# Minibinder mutants against a bacterial leucine-rich repeat protein

The target was a bacterial leucine-rich repeat domain-containing protein.

Target sequence: MSKLSKLKVAVVSALTLVNGCSTYTLSVNNQPLYDPDDKLYTGEIKNADLQGCINIAMKQQNVDTSTELTILSCANSEISALSEFTKFNQLRFLDVGNNKITDLRPLKQLRYLNGLNISNNNIQDISPLLDLPSLVTLNLLGNNEISCASVQQMTNKIKRGLVKPEQCVP

Starting binder (65 residues): SLNLKAKVGVFDVVLKVGRKELPRAKRLVQNAIFILRNMEPSEKRDQLIRAYEEIVRQIERELAQ

Predicted starting complex, target first:
Amino acid sequence: MSKLSKLKVAVVSALTLVNGCSTYTLSVNNQPLYDPDDKLYTGEIKNADLQGCINIAMKQQNVDTSTELTILSCANSEISALSEFTKFNQLRFLDVGNNKITDLRPLKQLRYLNGLNISNNNIQDISPLLDLPSLVTLNLLGNNEISCASVQQMTNKIKRGLVKPEQCVP
Amino acid sequence: SLNLKAKVGVFDVVLKVGRKELPRAKRLVQNAIFILRNMEPSEKRDQLIRAYEEIVRQIERELAQ
Repeated sequence: MSKLSKLKVAVVSALTLVNGCSTYTLSVNNQPLYDPDDKLYTGEIKNADLQGCINIAMKQQNVDTSTELTILSCANSEISALSEFTKFNQLRFLDVGNNKITDLRPLKQLRYLNGLNISNNNIQDISPLLDLPSLVTLNLLGNNEISCASVQQMTNKIKRGLVKPEQCVP
Repeated sequence: SLNLKAKVGVFDVVLKVGRKELPRAKRLVQNAIFILRNMEPSEKRDQLIRAYEEIVRQIERELAQ
């Protein structure tokens, strides 16, 4: 009794320690869209959530290389820098809401960008977005330090698709 | 671990997830919905969006427990 009880407790304890890091899988019609063992994108990406976002986007758009992506969504993914995004130069739509982004200068290379969600980040300077020739929709909500003068300048560029940060709405 | 499932139209969506990973999985499914909303409209696209939205609702119910 006590010897077997100790072994069961030890085995359970060892199993719980081994299972301390859980992963998840998402499949559609028995085809995986996200699996941590699926290595669709092998670039050096330090952020696991970003790797997952790229994998999903590639599978849903049926592309073999990440540079072919036209749509990428990586909201709520602990992203602080956009340097990894400069290679996605075919992007038309980008969602990076609810991250820790401060520097928008890398987005200047995304010349086809049509829609951008950067809500709930730490952005102050939106001037890099003035250089984006195709930008039609932009969500700035939840960026509390953007000047309303710069938002007004953006309204001259984006007539109908601008979601202003809270401090700039009457 | 949990098996969250949604069937809408031709789509059978399965999310296998531990409770500790529910917030990360919710973010992944929401990001997948964003991609679909920006793709060409179609009946199949709309069905898959609805299936994913059901998965998100199931995650939210689990997180509320």

All structures and effects on binding reported here were computed, and none was measured.

## L15I/N31D

The first mutant combined L15I and N31D. In the starting binder, L15 of the second strand rested against target L26. N31, in the first helix, touched target S73 and C74 and hydrogen-bonded to S73 and the backbone of A75.

L15I/N31D left the binder a far weaker one in the prediction, so the starting design remained the parent sequence, the best design so far. The mutant could not be placed reliably on the target. Aspartate lacks asparagine's side-chain hydrogen-bond donor and would bring a negative charge near target D95, while isoleucine branches closer to the backbone than leucine. Either swap could have been responsible.

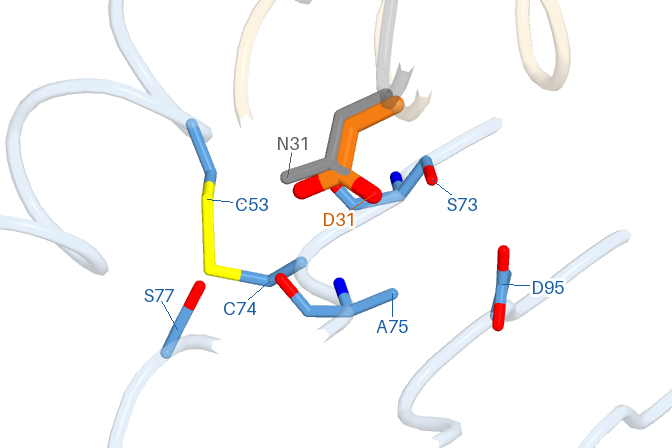
N31D laid onto the earlier pose near target S73, C74, A75 and D95, with the old side chain gray, the new one orange and target residues blue. These views use one predicted model apiece and draw its polar contacts as dashes; only those that persist from model to model count as bonds in the text.

## V10W

V10W enlarged a binder loop residue whose backbone hydrogen-bonded to target N29. Under this swap, the modelled interface became neither appreciably stronger nor weaker, and the parent sequence was kept. W10 made the same backbone bond and added no contact, which suggested that the ring had no target surface within reach.

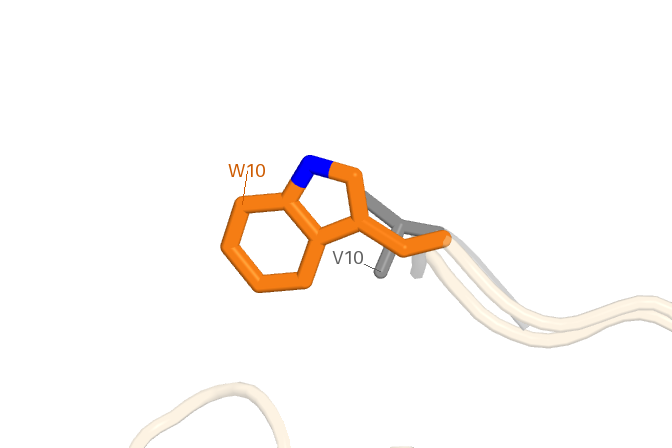
V10W, with no target residue close enough to be drawn.

## N31Q

N31Q lengthened by one methylene the binder amide that engaged target S73, C74 and A75. The swap was expected to improve binding, and the mutant became the parent sequence.

Q31 still touched S73 and bonded to the A75 backbone. It gave up the S73 hydrogen bond and the C74 contact but formed a hydrogen bond to target S77, while binder F34 gained contact with target L72. The longer neutral side chain probably spanned this polar loop more comfortably, letting the helix settle against the adjoining strand.

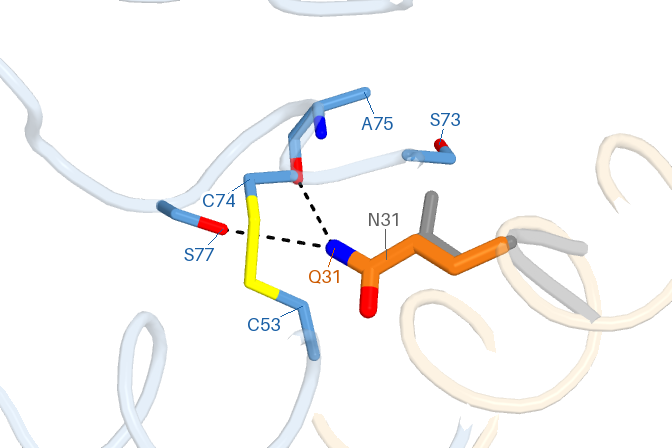
N31Q beside target S73, C74, A75 and S77.

## R27K

R27K exchanged one basic residue for another in the first helix. Binder R27 formed a salt bridge with target D49, lay against D49 and N76, and hydrogen-bonded to the N76 backbone.

The prediction was that R27K left binding essentially unchanged, and it was not adopted. K27 preserved the salt bridge and both interactions with N76, so arginine's guanidinium group appeared to offer no special advantage.

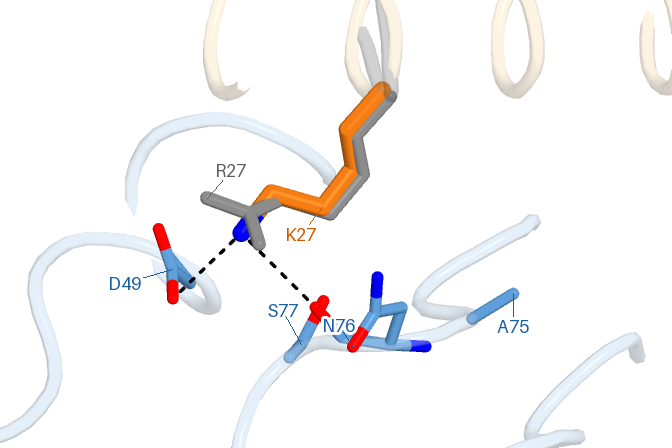
R27K near target D49 and N76.

## I35W

I35W placed a large aromatic residue in the first helix, where binder I35 was nestled against target A57, Q61 and I71.

The swap yielded a binder predicted to grip the target far less firmly than the parent sequence, and it was discarded. No dependable binding geometry emerged. The indole was probably too bulky for the space between the target's helix and its I71 strand.

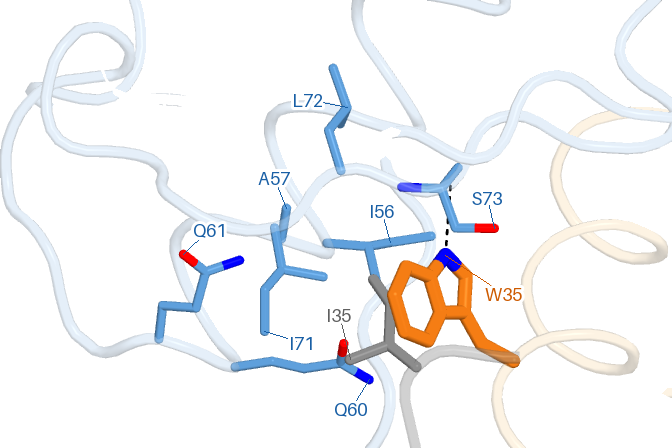
I35W among target A57, Q60, Q61 and I71.

## V10A

V10A shortened the binder loop residue that met target N29 through its backbone. Introducing it left the computed affinity about the same, and the parent sequence stood.

A10 retained the bond, although binder V13 lost its contact with target V28. Since alanine, valine and tryptophan performed alike, position 10 seemed to contribute through its main chain.

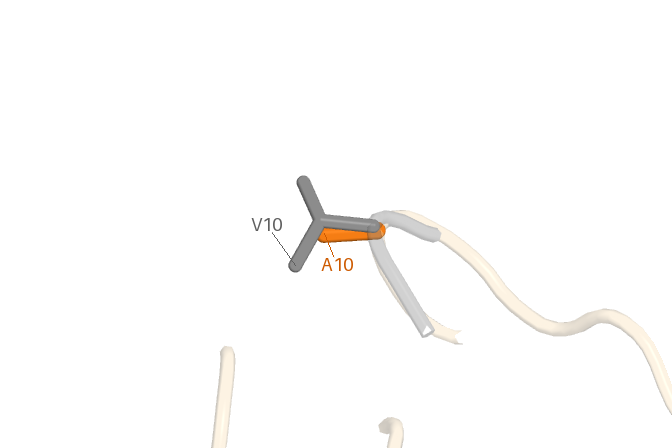
V10A, with no target residue near enough to be shown.

## E21D

E21D shortened an acidic residue early in the binder's first helix that lay against target T23 and Y24. It left the binder an equally good one by prediction and was not carried forward.

D21 touched target S22 and Y24 and hydrogen-bonded to the T23 backbone. This loop apparently accommodated either side-chain length, and the added bond brought no evident benefit.

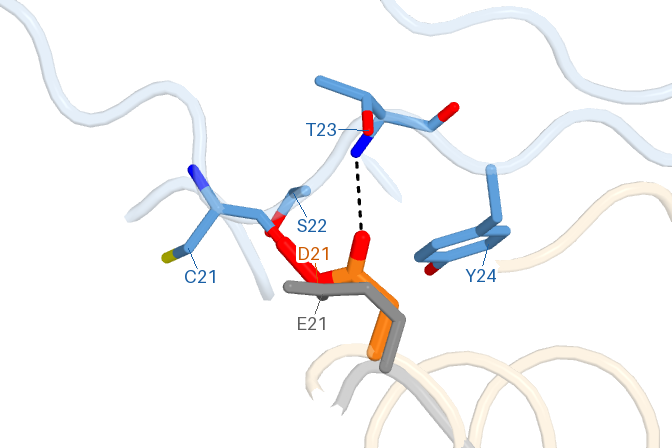
E21D beside target S22, T23 and Y24.

## V14T/I35V

This mutant paired V14T with I35V. Binder V14 joined target S27 through a backbone hydrogen bond between strands, and I35 contacted target A57, Q61 and I71. Under the two swaps, the predicted interface became stronger, and both entered the parent sequence.

T14 kept the strand pairing, as would be expected of a residue that favors β-structure. V35 touched target Q60, Q61 and I71 but not A57, and binder V13 lost contact with target V28. A smaller residue at 35 may have eased a tight fit, consistent with the I35W result, but neither swap was tested alone.

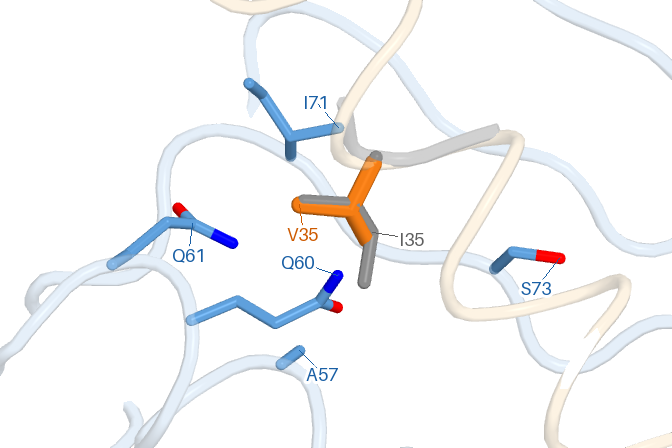
I35V among target A57, Q60, Q61 and I71.

## F34R/N38F

F34R/N38F altered successive turns of the first helix. Binder F34 covered a broad target patch formed by I71, L72, S73, F93, L94 and D95, and N38 adjoined I71 and F93. The pair was expected to weaken binding and was rejected.

R34 formed a salt bridge with D95 but otherwise touched only S73, while F38 retained the partners of N38. Nearby, binder Q31 exchanged its bond to target S77 for one to S73, and V35 lost target Q60 and Q61. The salt bridge probably did not repay the loss of aromatic packing, although F38 may also have disturbed the helix's seating.

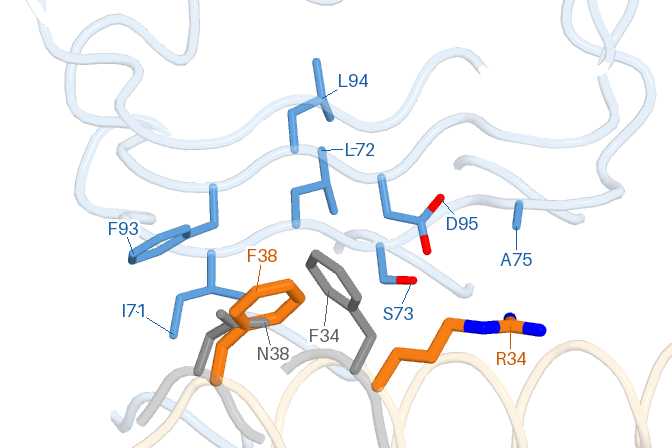
F34R/N38F over target I71, S73, F93 and D95.

## E21R/A25R

E21R/A25R put arginines early in the first helix, where binder E21 touched target T23 and Y24 and binder A25 touched Y24. The calculation suggested that binding was essentially unchanged, so the parent sequence was retained.

R21 had no persistent partner, and R25 only grazed target Y24, Y34 and P36. Binder V17 and R24 also lost their contacts with Y24. The contacts did not explain why these losses cost so little, though this edge of the interface may simply have been tolerant.

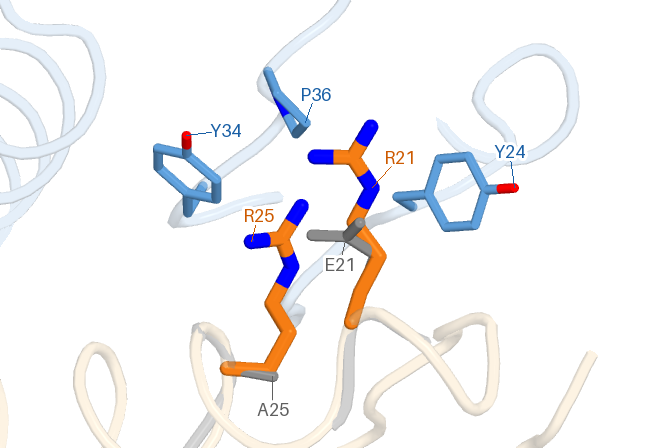
E21R/A25R near target Y24, Y34 and P36, with the old binder laid onto the new pose.

## N38H

N38H replaced the binder amide beside target I71 and F93 with an imidazole. It yielded a binder predicted to hold the target about as firmly as the parent sequence, and it was not kept.

H38 touched the same residues. Elsewhere, binder E21 gained contact with target S22, and binder L28 with target G52. Position 38 seemed to have room for a polar ring without profiting from it.

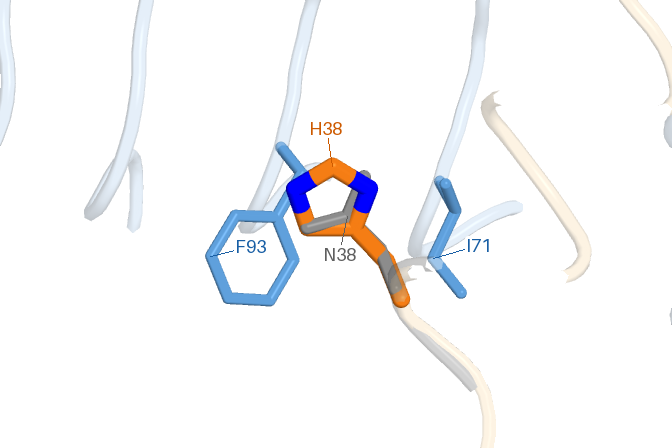
N38H against target I71 and F93.

## V13E/L15M

V13E/L15M changed the binder's second strand. V13 lightly brushed target L26, S27 and V28, while L15 sat against target Y24 and L26. Introducing the pair sharply decreased the predicted affinity, and the mutant was dropped.

The binder shifted on the target. E13 made only glancing contact with target V12 and V28, and M15 retained L26 but not Y24. Binder V10 and D12 lost backbone bonds to target N29, and F11 left target V28. A charge beside this hydrophobic surface plausibly loosened the end of the strand pairing, but the methionine's share could not be separated.

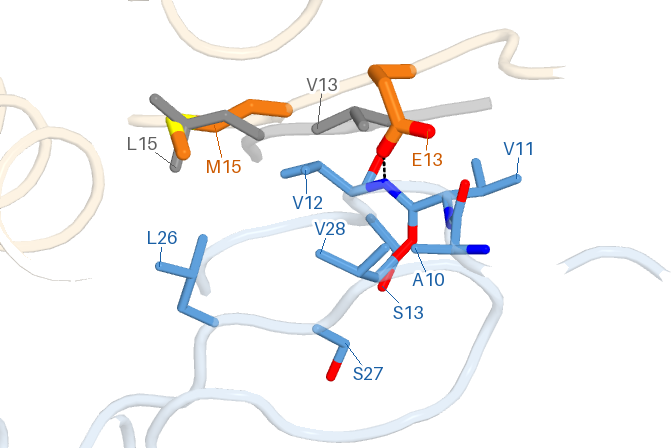
V13E/L15M near target V12, L26, S27 and V28.

## F34A/N38S

F34A/N38S shrank binder F34, which spanned the target surface from I71 to S73 and from F93 to D95, and N38, which bordered I71 and F93.

The swaps left the binder a much weaker one in the model, and the parent sequence was kept. The complex had no well-defined arrangement. Small side chains presumably left this largely hydrophobic patch uncovered. The result agreed with F34R/N38F in pointing to F34, but position 38 had changed in both mutants.

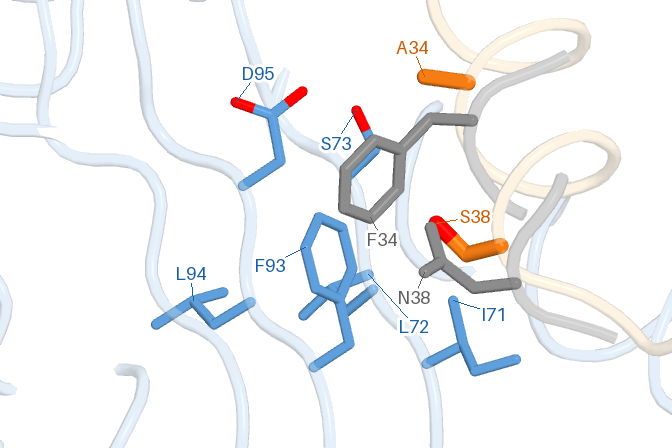
F34A/N38S facing target I71, S73, F93 and D95.

## R24Q/N38D

R24Q/N38D removed a positive charge and added a negative one in the first helix. Binder R24 lay against target Y24 and formed a salt bridge with target D49, while N38 contacted target I71 and F93.

Under these swaps, the computed interface became far weaker, and neither was adopted. The mutant's position on the target was uncertain. Glutamine could not sustain the salt bridge, and aspartate would place a charge against nonpolar residues. Either effect, or both, could account for the loss.

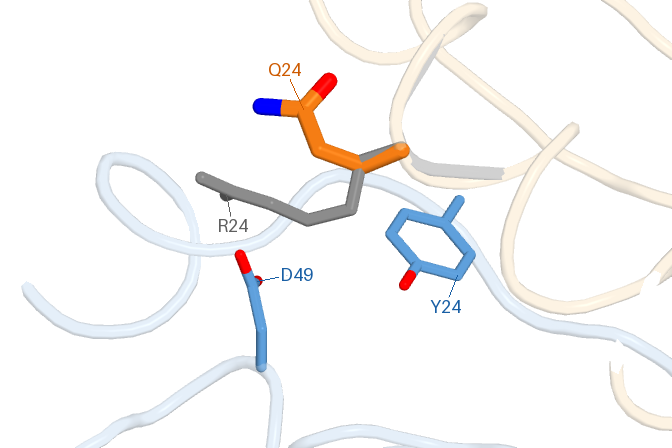
R24Q laid onto the earlier pose near target Y24 and D49.

## L28V

L28V shortened a residue in the middle of the binder's first helix that reached target Y24, Y34 and I56. The swap was expected to weaken binding and was not retained.

V28 of the binder touched only I56. Valine was probably too short to reach the tyrosines, leaving the hydrophobic pocket partly empty, and it is also less suited to a helix than leucine.

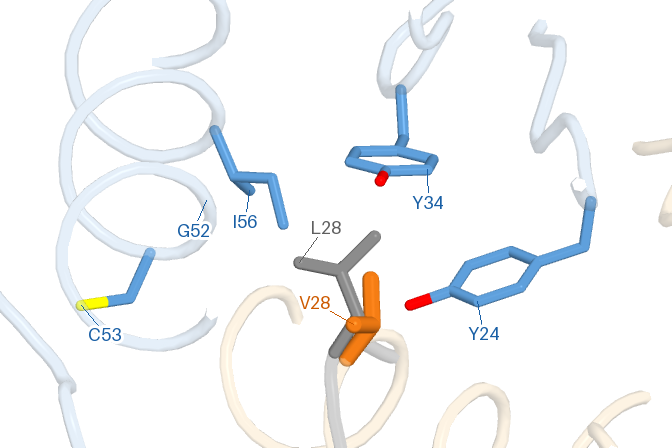
L28V facing target Y24, Y34 and I56.

## R27V

R27V substituted a small nonpolar residue for the binder arginine that formed a salt bridge with target D49, touched N76 and bonded to its backbone. The prediction was that this swap strengthened binding, and the mutant became the parent sequence.

V27 kept only the contact with N76. Binder R24, however, maintained its own salt bridge with D49 and now hydrogen-bonded to the N76 backbone. Arginine or lysine at 27 may have competed with R24 for these partners, which would explain why those two performed alike and valine did better.

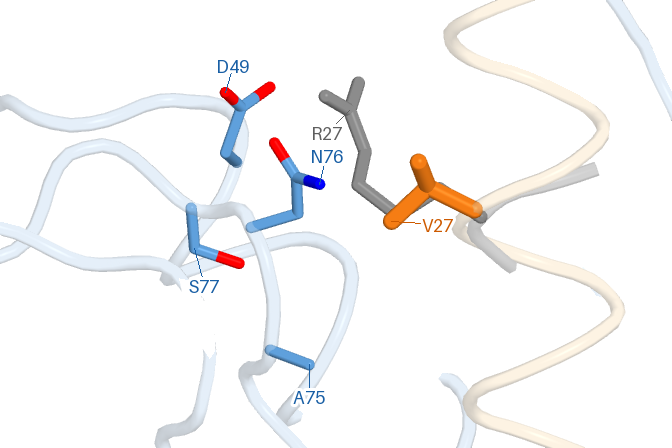
R27V near target D49 and N76.

## Final design

The best design overall carried V14T, R27V, N31Q and I35V. It was predicted to bind far better than the starting binder, with a confidently modelled interface.

Final sequence: SLNLKAKVGVFDVTLKVGRKELPRAKVLVQQAIFVLRNMEPSEKRDQLIRAYEEIVRQIERELAQ

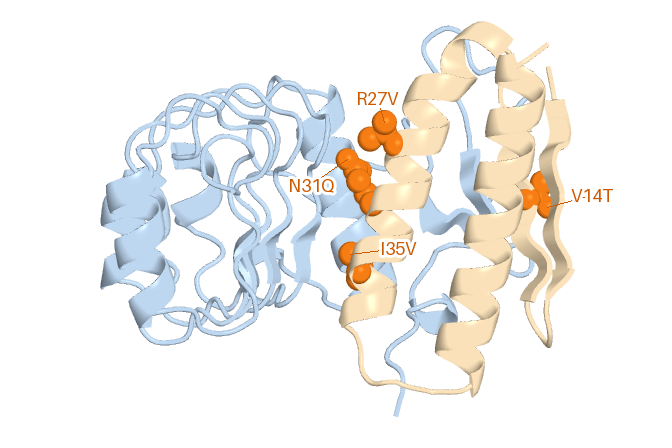
The whole final complex, with the target pale blue, the binder pale orange and side chains that differ from the start as orange spheres.

## What the target wanted from a binder

The predictions favored a strand and a helix binding side by side. The strand paired with target T25, S27 and N29 through the backbones of binder K16, T14 and D12, while F11 and L15 supplied hydrophobic contact with target V28, Y24 and L26. Mutants that replaced L15 fared poorly, although each carried a second swap.

Along the helix, the predictions favored leucine at 28 to reach target Y24, Y34 and I56, phenylalanine at 34 to cover the I71/F93 patch, and a compact aliphatic residue at 35. The preferred polar contacts were a neutral glutamine at 31, reaching target A75 and S77, and arginine at 24, paired with target D49. Beside that arginine, valine at 27 was favored over another basic residue. Positions 10, 21 and 25 tolerated the swaps tried, and 38 accepted histidine.

The clearest changes to avoid were tryptophan at 35 and shortening L28 to valine. On the less direct evidence of double mutants, the predictions also argued against replacing F34 or R24 and against acidic residues at 13, 31 or 38.